The target was NAD(P)H-quinone oxidoreductase subunit I, chloroplastic.

Target sequence: MRGVNELAEVRVFGEKCKSCGLCVAVCPRQVLAIGDKANSRGYYTVVAADQENCAGCALCGLMCPDIALEVYKES

Starting antibody Fv, each chain numbered sequentially: VH: QVQLVQSGAEVAKPGTSVKLSCKASGYTFDNSAIQWVKQRPGQGLEWIGTIAPLFGVAGYAQKFQGKATLTADKSSKTVYMHLSSLASEDSAVYYCARRELRPKPHPEYWGQGTSVTVSS VL: DIVMTQSHLSMSTSLGDPVSITCKASQDIIKFVAWYQQKPGQSPRRLIYSASRRDIGVPDRFTGSGAGTDFTFTISSVQAEDLAVYYCQQHDSLPVTFGGGTKLEIK

The predicted pose of the binder on its target:
Amino acid sequence: MRGVNELAEVRVFGEKCKSCGLCVAVCPRQVLAIGDKANSRGYYTVVAADQENCAGCALCGLMCPDIALEVYKES
Amino acid sequence: QVQLVQSGAEVAKPGTSVKLSCKASGYTFDNSAIQWVKQRPGQGLEWIGTIAPLFGVAGYAQKFQGKATLTADKSSKTVYMHLSSLASEDSAVYYCARRELRPKPHPEYWGQGTSVTVSS
Amino acid sequence: DIVMTQSHLSMSTSLGDPVSITCKASQDIIKFVAWYQQKPGQSPRRLIYSASRRDIGVPDRFTGSGAGTDFTFTISSVQAEDLAVYYCQQHDSLPVTFGGGTKLEIK
């Protein structure tokens, strides 16, 4: 039984995002995508397109060079 | 149309290195990621790693840490994979494949593959 | 690493018949399985992902099902061009891993 009562969430701080795309590419469950809205610097930011699939592994946050993502896992 | 054209076949001696290329066209190079996959006869397919070319940031399977290094050249729209310390188990066909980063559905696009033969 | 097992190395079928190829994961991967087709001399092509979602341009005769650890890929009416090796792939966690492949032969 995996995570039935554990909820995980990835939170994107859009103003830090520079649209590099690595977090999208490495997420095997395809939780993330490059959205269609730009931040104040003109970068299209990452969005949590399928938040309920997030496992809370935090790989996206660890790999983000701009520290634009945080992963929360309820415990 | 999206195209990924990979470099030609390589024959190399053990202990040497090789650098494979994957040239992209038909899409915005910075908006996609390129993954690399190894295929040995009888061994199936193995994911090596993925590079996001905008900043040249890459992630790797642990098995390929130290073996493979991914880089990107934005001016030529080309991704490279460097394989070091070649051994017989590195003989394989290596594919690059485009990973779409936007939510719209698209086909997954693959290069034609590059054969690497390590021979003594 | 998650091991994906395809118990049949090859299967033989006739044109127009249904065929099903199975894949077992070493742990619960919910629905995060993809199916790839590789025709002789060609690069792989993803047909199905997330167990049952068909990629764009993939004919309706290709379907996928299953959950947890047991997954099935079905061709409802086999065509001559379906001669290929079929691989399952888990995309639940990194590193993504593939099954060993099942070769479909057409009589």
């Amino acid at each position: 039984m995996r995570g039935v009562n554990e909820l995980a969430e990835v939170r994107v701080f859009g103003e830090k995002c520079k649209s590099c795309g690595l977090c999208v590419a490495v997420c095997p469950r395809q939780v993330l995508a490059i959205g269609d809205k730009a931040n104040s610097r003109g970068y299209y930011t990452v969005v949590a397109a399928d938040q309920e699939n997030c496992a809370g592994c935090a790989l996206c946050g660890l790999m983000c060079p701009d520290i634009a993502l945080e992963v929360y896992k309820e415990s | 149309q999206v195209q990924l054209v990979q470099s030609g076949a390589e024959v190399a001696k053990p202990g040497t290195s090789v650098k494979l290329s994957c040239k992209a066209s038909g899409y915005t190079f910075d908006n996609s990621a390129i993954q690399w996959v190894k295929q040995r006869p009888g061994q199936g397919l193995e994911w090596i790693g993925t590079i996001a070319p905008l900043f040249g940031v890459a992630g790797y399977a642990q098995k390929f840490q130290g073996k493979a290094t991914l880089t990107a050249d934005k001016s030529s729209k080309t991704v490279y994979m460097h394989l070091s310390s070649l051994a017989s188990e590195d003989s394989a066909v290596y594919y690059c494949a485009r990973r779409e980063l936007r939510p719209k559905p698209h086909p997954e696009y693959w290069g034609q593959g590059t054969s690497v033969t390590v021979s003594s | 690493d998650i091991v994906m097992t395809q118990s049949h190395l090859s299967m033989s079928t006739s044109l127009g018949d249904p065929v099903s190829i199975t894949c077992k994961a070493s742990q619960d991967i919910i629905k995060f399985v993809a199916w790839y087709q590789q025709k002789p001399g060609q690069s792989p092509r993803r047909l199905i992902y997330s167990a049952s979602r068909r990629d764009i341009g993939v004919p309706d005769r290709f379907t996928g099902s299953g959950a947890g650890t047991d997954f099935t890929f079905t061709i409802s009416s086999v065509q001559a061009e379906d001669l290929a090796v079929y691989y399952c792939q888990q995309h639940d966690s990194l590193p993504v891993t593939f099954g060993g492949g099942t070769k479909l032969e057409i009589k």

All structures and effects below were computed, and none was confirmed by experiment.

## Variant 1

Heavy F55Y and A58P in CDR-H2 and P103L in CDR-H3 were examined in the starting design, which had no reliable pose. Predicted binding was enhanced, and this variant became the template. Tyr55 packed against target Cys20 and Leu22, and Pro58 against Ala25 and Val26. Leu103 met target Ala33 and formed a backbone hydrogen bond with Ile34, plausibly helped by the amide hydrogen that proline lacks.

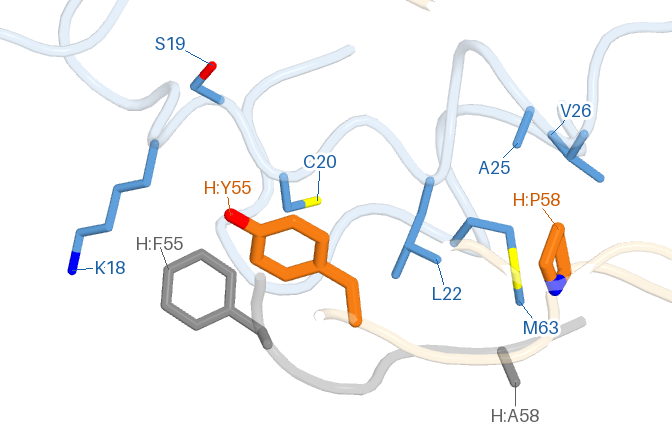
Heavy F55Y and A58P near target Cys20, Leu22, Ala25 and Val26, with old side chains gray, new ones orange and target residues blue. The close-ups each come from a single predicted structure, whose polar contacts are dashed; the discussion ignores those that don't recur across predictions.

## Variant 2

Heavy P58T, L101I and R102H altered Pro58, Leu101 (against target Gly21, Val24, Ala25 and Ile34) and Arg102 (against Ile34). This was a weaker predicted hit than the template, which was kept. No reliable pose emerged; isoleucine's branching beside the backbone may have fitted poorly.

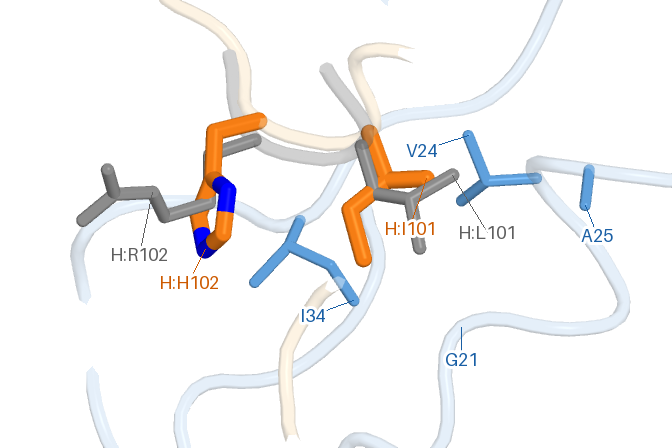
Heavy L101I and R102H near target Val24, Ala25 and Ile34.

## Variant 3

Heavy Y55F and P58A restored the original CDR-H2, while light H91Y replaced a histidine hydrogen-bonded to the backbone of target Pro28 and Arg29. This form was predicted to perform worse. Tyr91 packed against target Pro28, Arg29 and Gln30 but lost the Pro28 bond. Phe55 shifted toward target Lys18, and Ala58 only grazed Leu22, suggesting a looser fit.

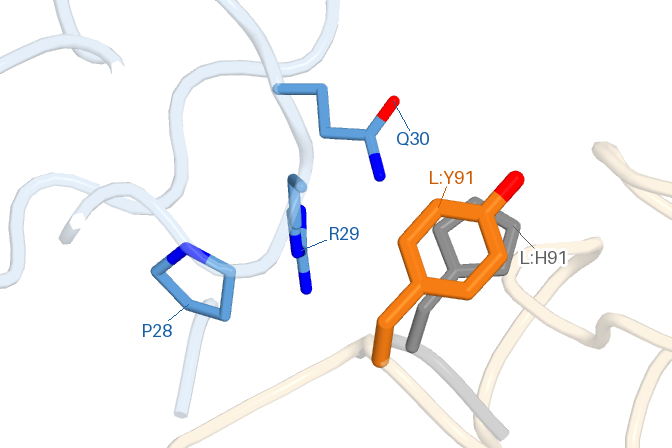
Light H91Y beside target Pro28, Arg29 and Gln30.

## Variant 4

Light F32Y, Y49W and R53K changed Phe32 (against target Arg29 and Asn53), framework Tyr49 (grazing Gln30) and Arg53 (salt-bridged to Asp50). Together they impaired predicted binding. Although each was conservative, the pose became uncertain, leaving no contacts to explain why.

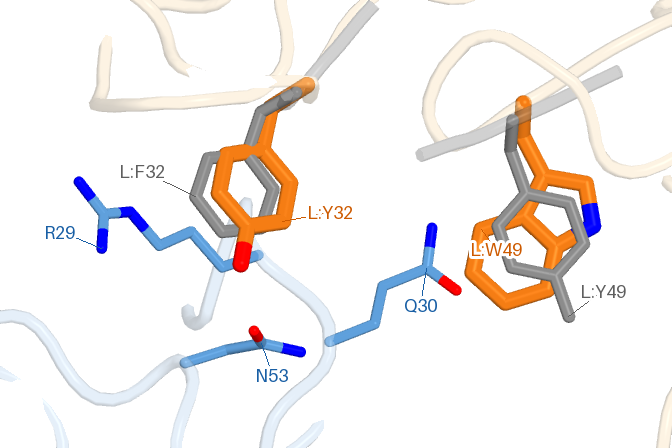
Light F32Y and Y49W near target Arg29, Gln30 and Asn53.

## Variant 5

Heavy P58T accompanied light D92P and S93Y. In CDR-L3, Asp92 had held target Arg29 through a salt bridge and a backbone hydrogen bond, while Ser93 brushed Pro28. The result was predicted to be a far poorer binder, with no dependable pose. Losing the negative charge opposite Arg29 probably contributed.

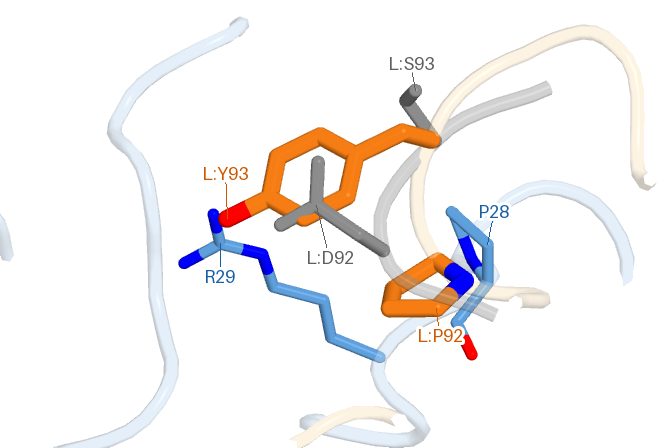
Light D92P and S93Y, laid onto the template's pose, near target Pro28 and Arg29.

## Variant 6

Light I30K, F32Q and L94M were examined next. Ile30 had brushed target Arg2 and Arg29, Phe32 lay against Arg29 and Asn53, and Leu94 against Val26 and Pro28. Predicted binding was diminished, and the pose was unresolved. A lysine near arginines and the missing aromatic ring were both plausible causes.

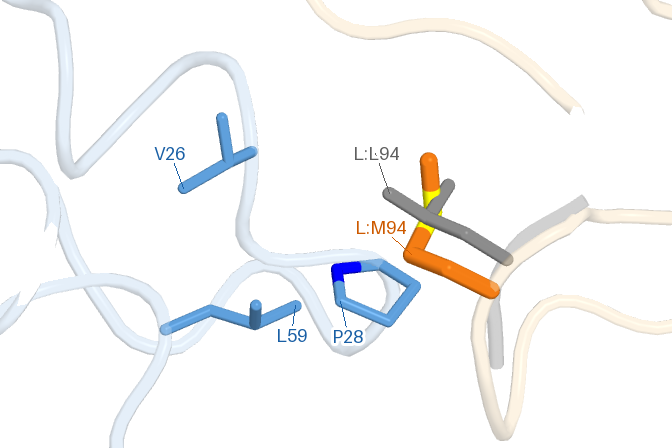
Light L94M near target Val26, Pro28 and Leu59.

## Variant 7

Heavy G56T and R99A came with light R53F. Gly56 had grazed target Leu22, Arg99 hydrogen-bonded to the Val24 backbone, and Arg53 paired with Asp50. This was a comparable predicted hit, and the template stayed. Thr56 packed on target Leu22, but both arginine contacts vanished, as did heavy Tyr55's contact with Cys20. Either the arginines mattered little or the new packing compensated.

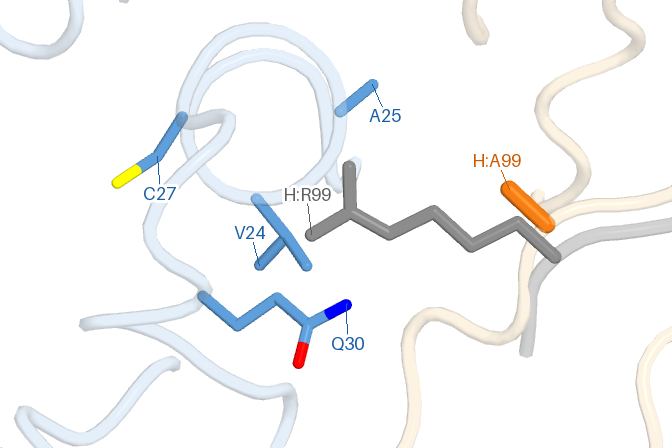
Heavy R99A near target Val24, Ala25, Cys27 and Gln30.

## Variant 8

Heavy L101G and L103I changed both leucines that bonded to the backbone of target Ile34, and light F32I removed the ring against Arg29. This form was predicted to perform far worse and had no reliable pose. Glycine likely left a hydrophobic gap and loosened CDR-H3.

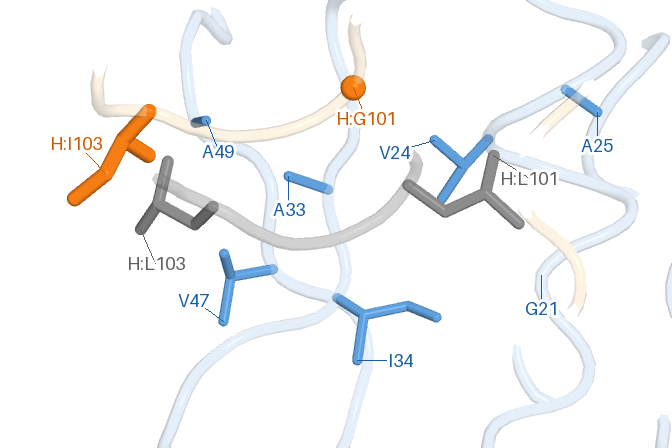
Heavy L101G and L103I, laid onto the template's pose, near target Val24, Ala33 and Ile34.

## Variant 9

Heavy Y55F and P58A, at residues covering target Cys20, Leu22, Ala25 and Val26, were paired with light F32Y, beside Arg29. The combination impaired predicted binding and left the pose uncertain. The same reversions had featured in variant 3, hinting that Tyr55, Pro58 or both were useful.

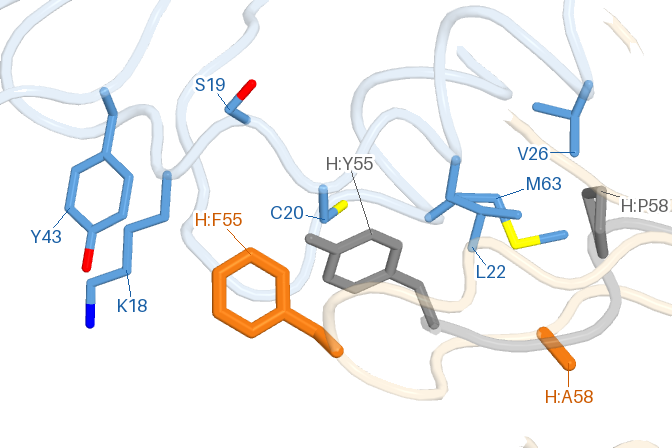
Heavy Y55F and P58A near target Cys20, Leu22 and Val26.

## Variant 10

Heavy A33P changed a CDR-H1 residue grazing target Ala25, while light D92L and S93R altered the pair facing Arg29 and Pro28. A far poorer binder was predicted, without a dependable pose. Trading an acid for a neighboring positive charge probably suited target Arg29 badly.

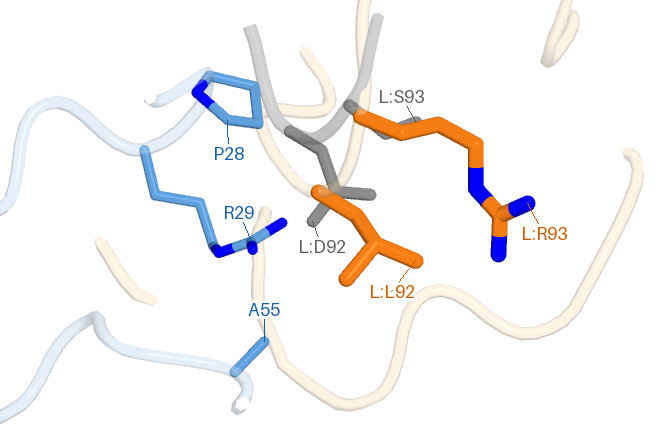
Light D92L and S93R near target Pro28 and Arg29.

## Variant 11

Heavy N31F in CDR-H1 and P53V and A57's counterpart mutation V57A in CDR-H2 replaced residues with no steady target contact. Predicted binding was greatly enhanced, and this became the template. Phe31 packed on target Ile34 and Ala57 on Leu22, while Val53 made no steady contact. Heavy Thr50, Ala52 and Leu54 newly reached target Ala25, Gly21 and Ser19, respectively. Removing proline and trimming valine may have let CDR-H2 settle closer as the new ring extended the hydrophobic surface.

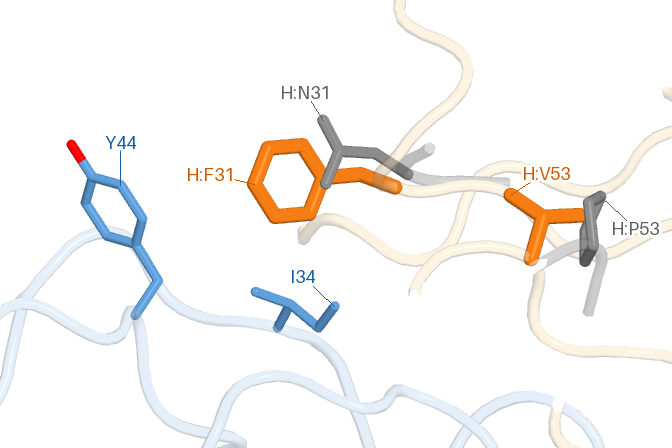
Heavy N31F and P53V, with target Ile34 and Tyr44.

## Variant 12

Heavy E100D and H106K changed CDR-H3 residues without steady target contacts, and light Y49S shortened the residue grazing Gln30. This was a stronger predicted hit and became the template. None of the new residues touched the target steadily. However, heavy Arg102 gained a salt bridge to target Asp36 and a hydrogen bond to the Gly35 backbone, and Phe31 reached Tyr44. The benefit was probably indirect, through loop positioning.

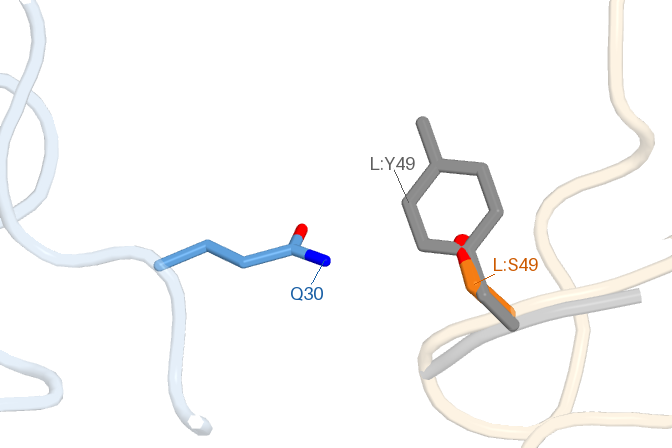
Light Y49S near target Gln30.

## Variant 13

Heavy G59A, L101A and R102F changed a glycine brushing target Leu22 and Met63, the leucine spanning Gly21 to Ala25 and Ile34, and the arginine paired with Asp36. This form was predicted to perform far worse. Ala59 still only grazed the target, Ala101 lost Gly21 and Ala25, and Phe102 kept just its Ile34 packing. Heavy Phe31 also left target Ile34 and Tyr44. Contacts gained elsewhere apparently could not replace the lost bulk and polar bonds.

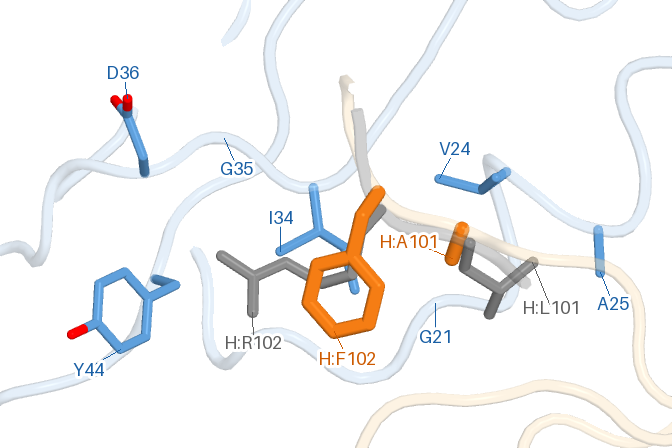
Heavy L101A and R102F near target Ala25, Ile34 and Asp36.

## Variant 14

Heavy V53P, A57V and L103P restored starting residues. Val53 had no steady contact, Ala57 touched target Leu22, and Leu103 covered Ala33, Gly35 and Val47 while bonding to Ile34. The reversions severely impaired predicted binding. Val57 still met target Leu22, but heavy Ala52 lost Gly21. Pro103 retained only Ala33, and its inability to donate a backbone hydrogen bond likely contributed.

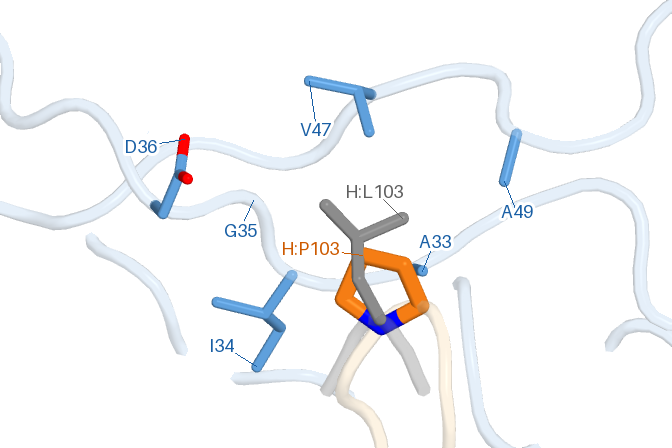
Heavy L103P near target Ala33, Ile34, Gly35 and Val47.

## Variant 15

Heavy L101M, at the leucine between target Val24 and Ile34, joined light K31V and D92R, at residues grazing Asn53 and salt-bridging Arg29. A far poorer binder was predicted. Met101 preserved leucine's contacts, and Val31 made no steady ones. Arg92 kept the backbone bond but brought positive charge close to target Arg29, and heavy Arg102 lost Gly35 and Asp36. Charge repulsion was a likely culprit.

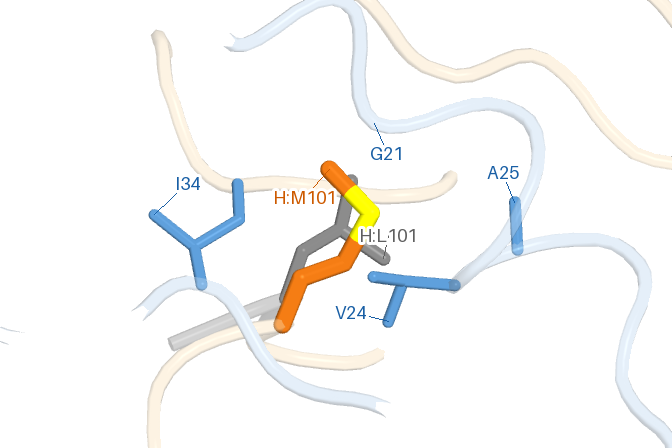
Heavy L101M near target Gly21, Val24, Ala25 and Ile34.

## Variant 16

Heavy Y55G and P58A were examined with light F32Y. Tyr55 now packed on target Lys18 and Cys20 and hydrogen-bonded to the Lys18 backbone, Pro58 only brushed Leu22 and Met63, and Phe32 lay against Arg29 and Asn53. Predicted binding was greatly diminished. Gly55 lost steady contact, Ala58 behaved like proline, and light His91 lost its bond to target Arg29. Tyr32 added a hydrogen bond to target Asn53, apparently too little to offset these losses.

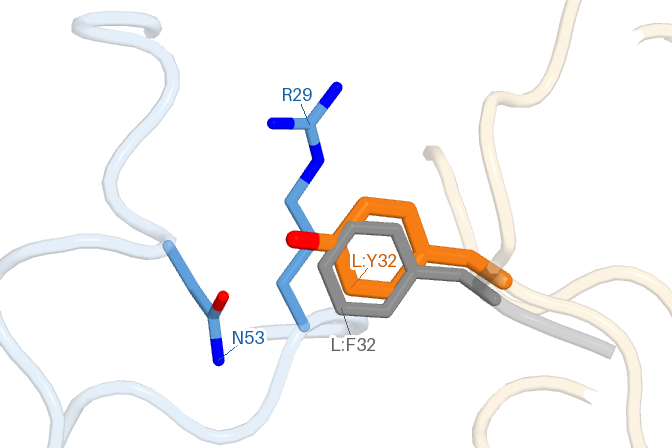
Light F32Y beside target Arg29 and Asn53.

## Variant 17

Heavy Y55K and L103G and light K31E replaced the ring on target Lys18 and Cys20, the leucine over Ala33, Gly35 and Val47, and the lysine grazing Asn53. This was a weaker predicted hit. Lys55 kept target Cys20 and salt-bridged Asp66, while Glu31 made no steady contact. Gly103 retained the Ile34 backbone bond without the packing, and heavy Arg102 lost Gly35 and Asp36, and Phe31 lost Tyr44. The backbone bond alone seemed insufficient to seat the loop.

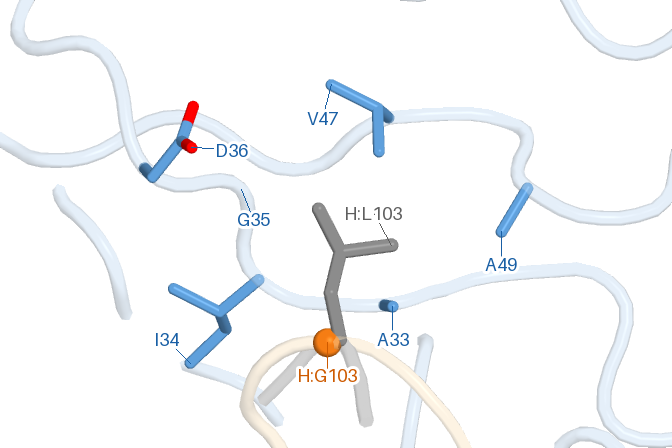
Heavy L103G near target Ala33, Ile34, Gly35 and Val47.

## What the predictions favored

Variant 12 was the best design, combining the mutations of variants 1, 11 and 12. It had a confidently modelled interface and was predicted to bind far better than the start.

Final sequence: VH: QVQLVQSGAEVAKPGTSVKLSCKASGYTFDFSAIQWVKQRPGQGLEWIGTIAVLYGAPGYAQKFQGKATLTADKSSKTVYMHLSSLASEDSAVYYCARRDLRLKPKPEYWGQGTSVTVSS VL: DIVMTQSHLSMSTSLGDPVSITCKASQDIIKFVAWYQQKPGQSPRRLISSASRRDIGVPDRFTGSGAGTDFTFTISSVQAEDLAVYYCQQHDSLPVTFGGGTKLEIK

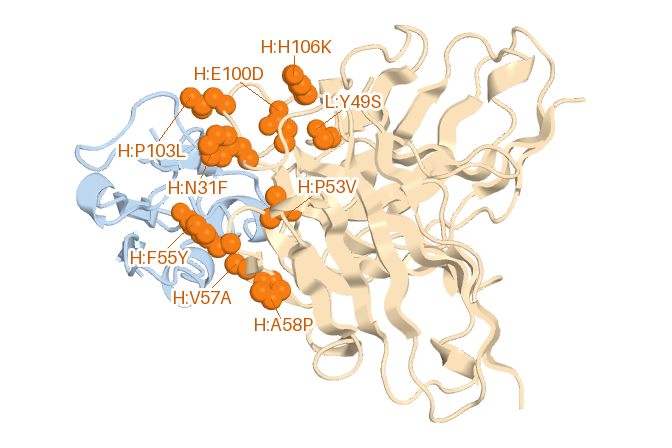
The final complex, with the target pale blue, the binder pale orange and side chains differing from the start as orange spheres.

No mutation was tested alone, so these preferences were inferred from groups. The predictions favored a CDR-H3 paired backbone to backbone with target Ile34, with hydrophobic leucines at heavy 101 and 103 and an arginine at 102 reaching Asp36. They favored aromatic rings at heavy 31, against target Ile34 and Tyr44, and heavy 55, against Lys18 and Cys20. Small residues at heavy 52 and 57 suited target Gly21 and Leu22. In the light chain, Phe32, His91 and an acid at 92 surrounded target Arg29, while Leu94 covered Val26, Pro28 and Leu59.

The predictions argued against proline at heavy 103, shrinking heavy 55, 101 or 103, removing the charge at heavy 102, and placing a neutral or positive residue at light 92.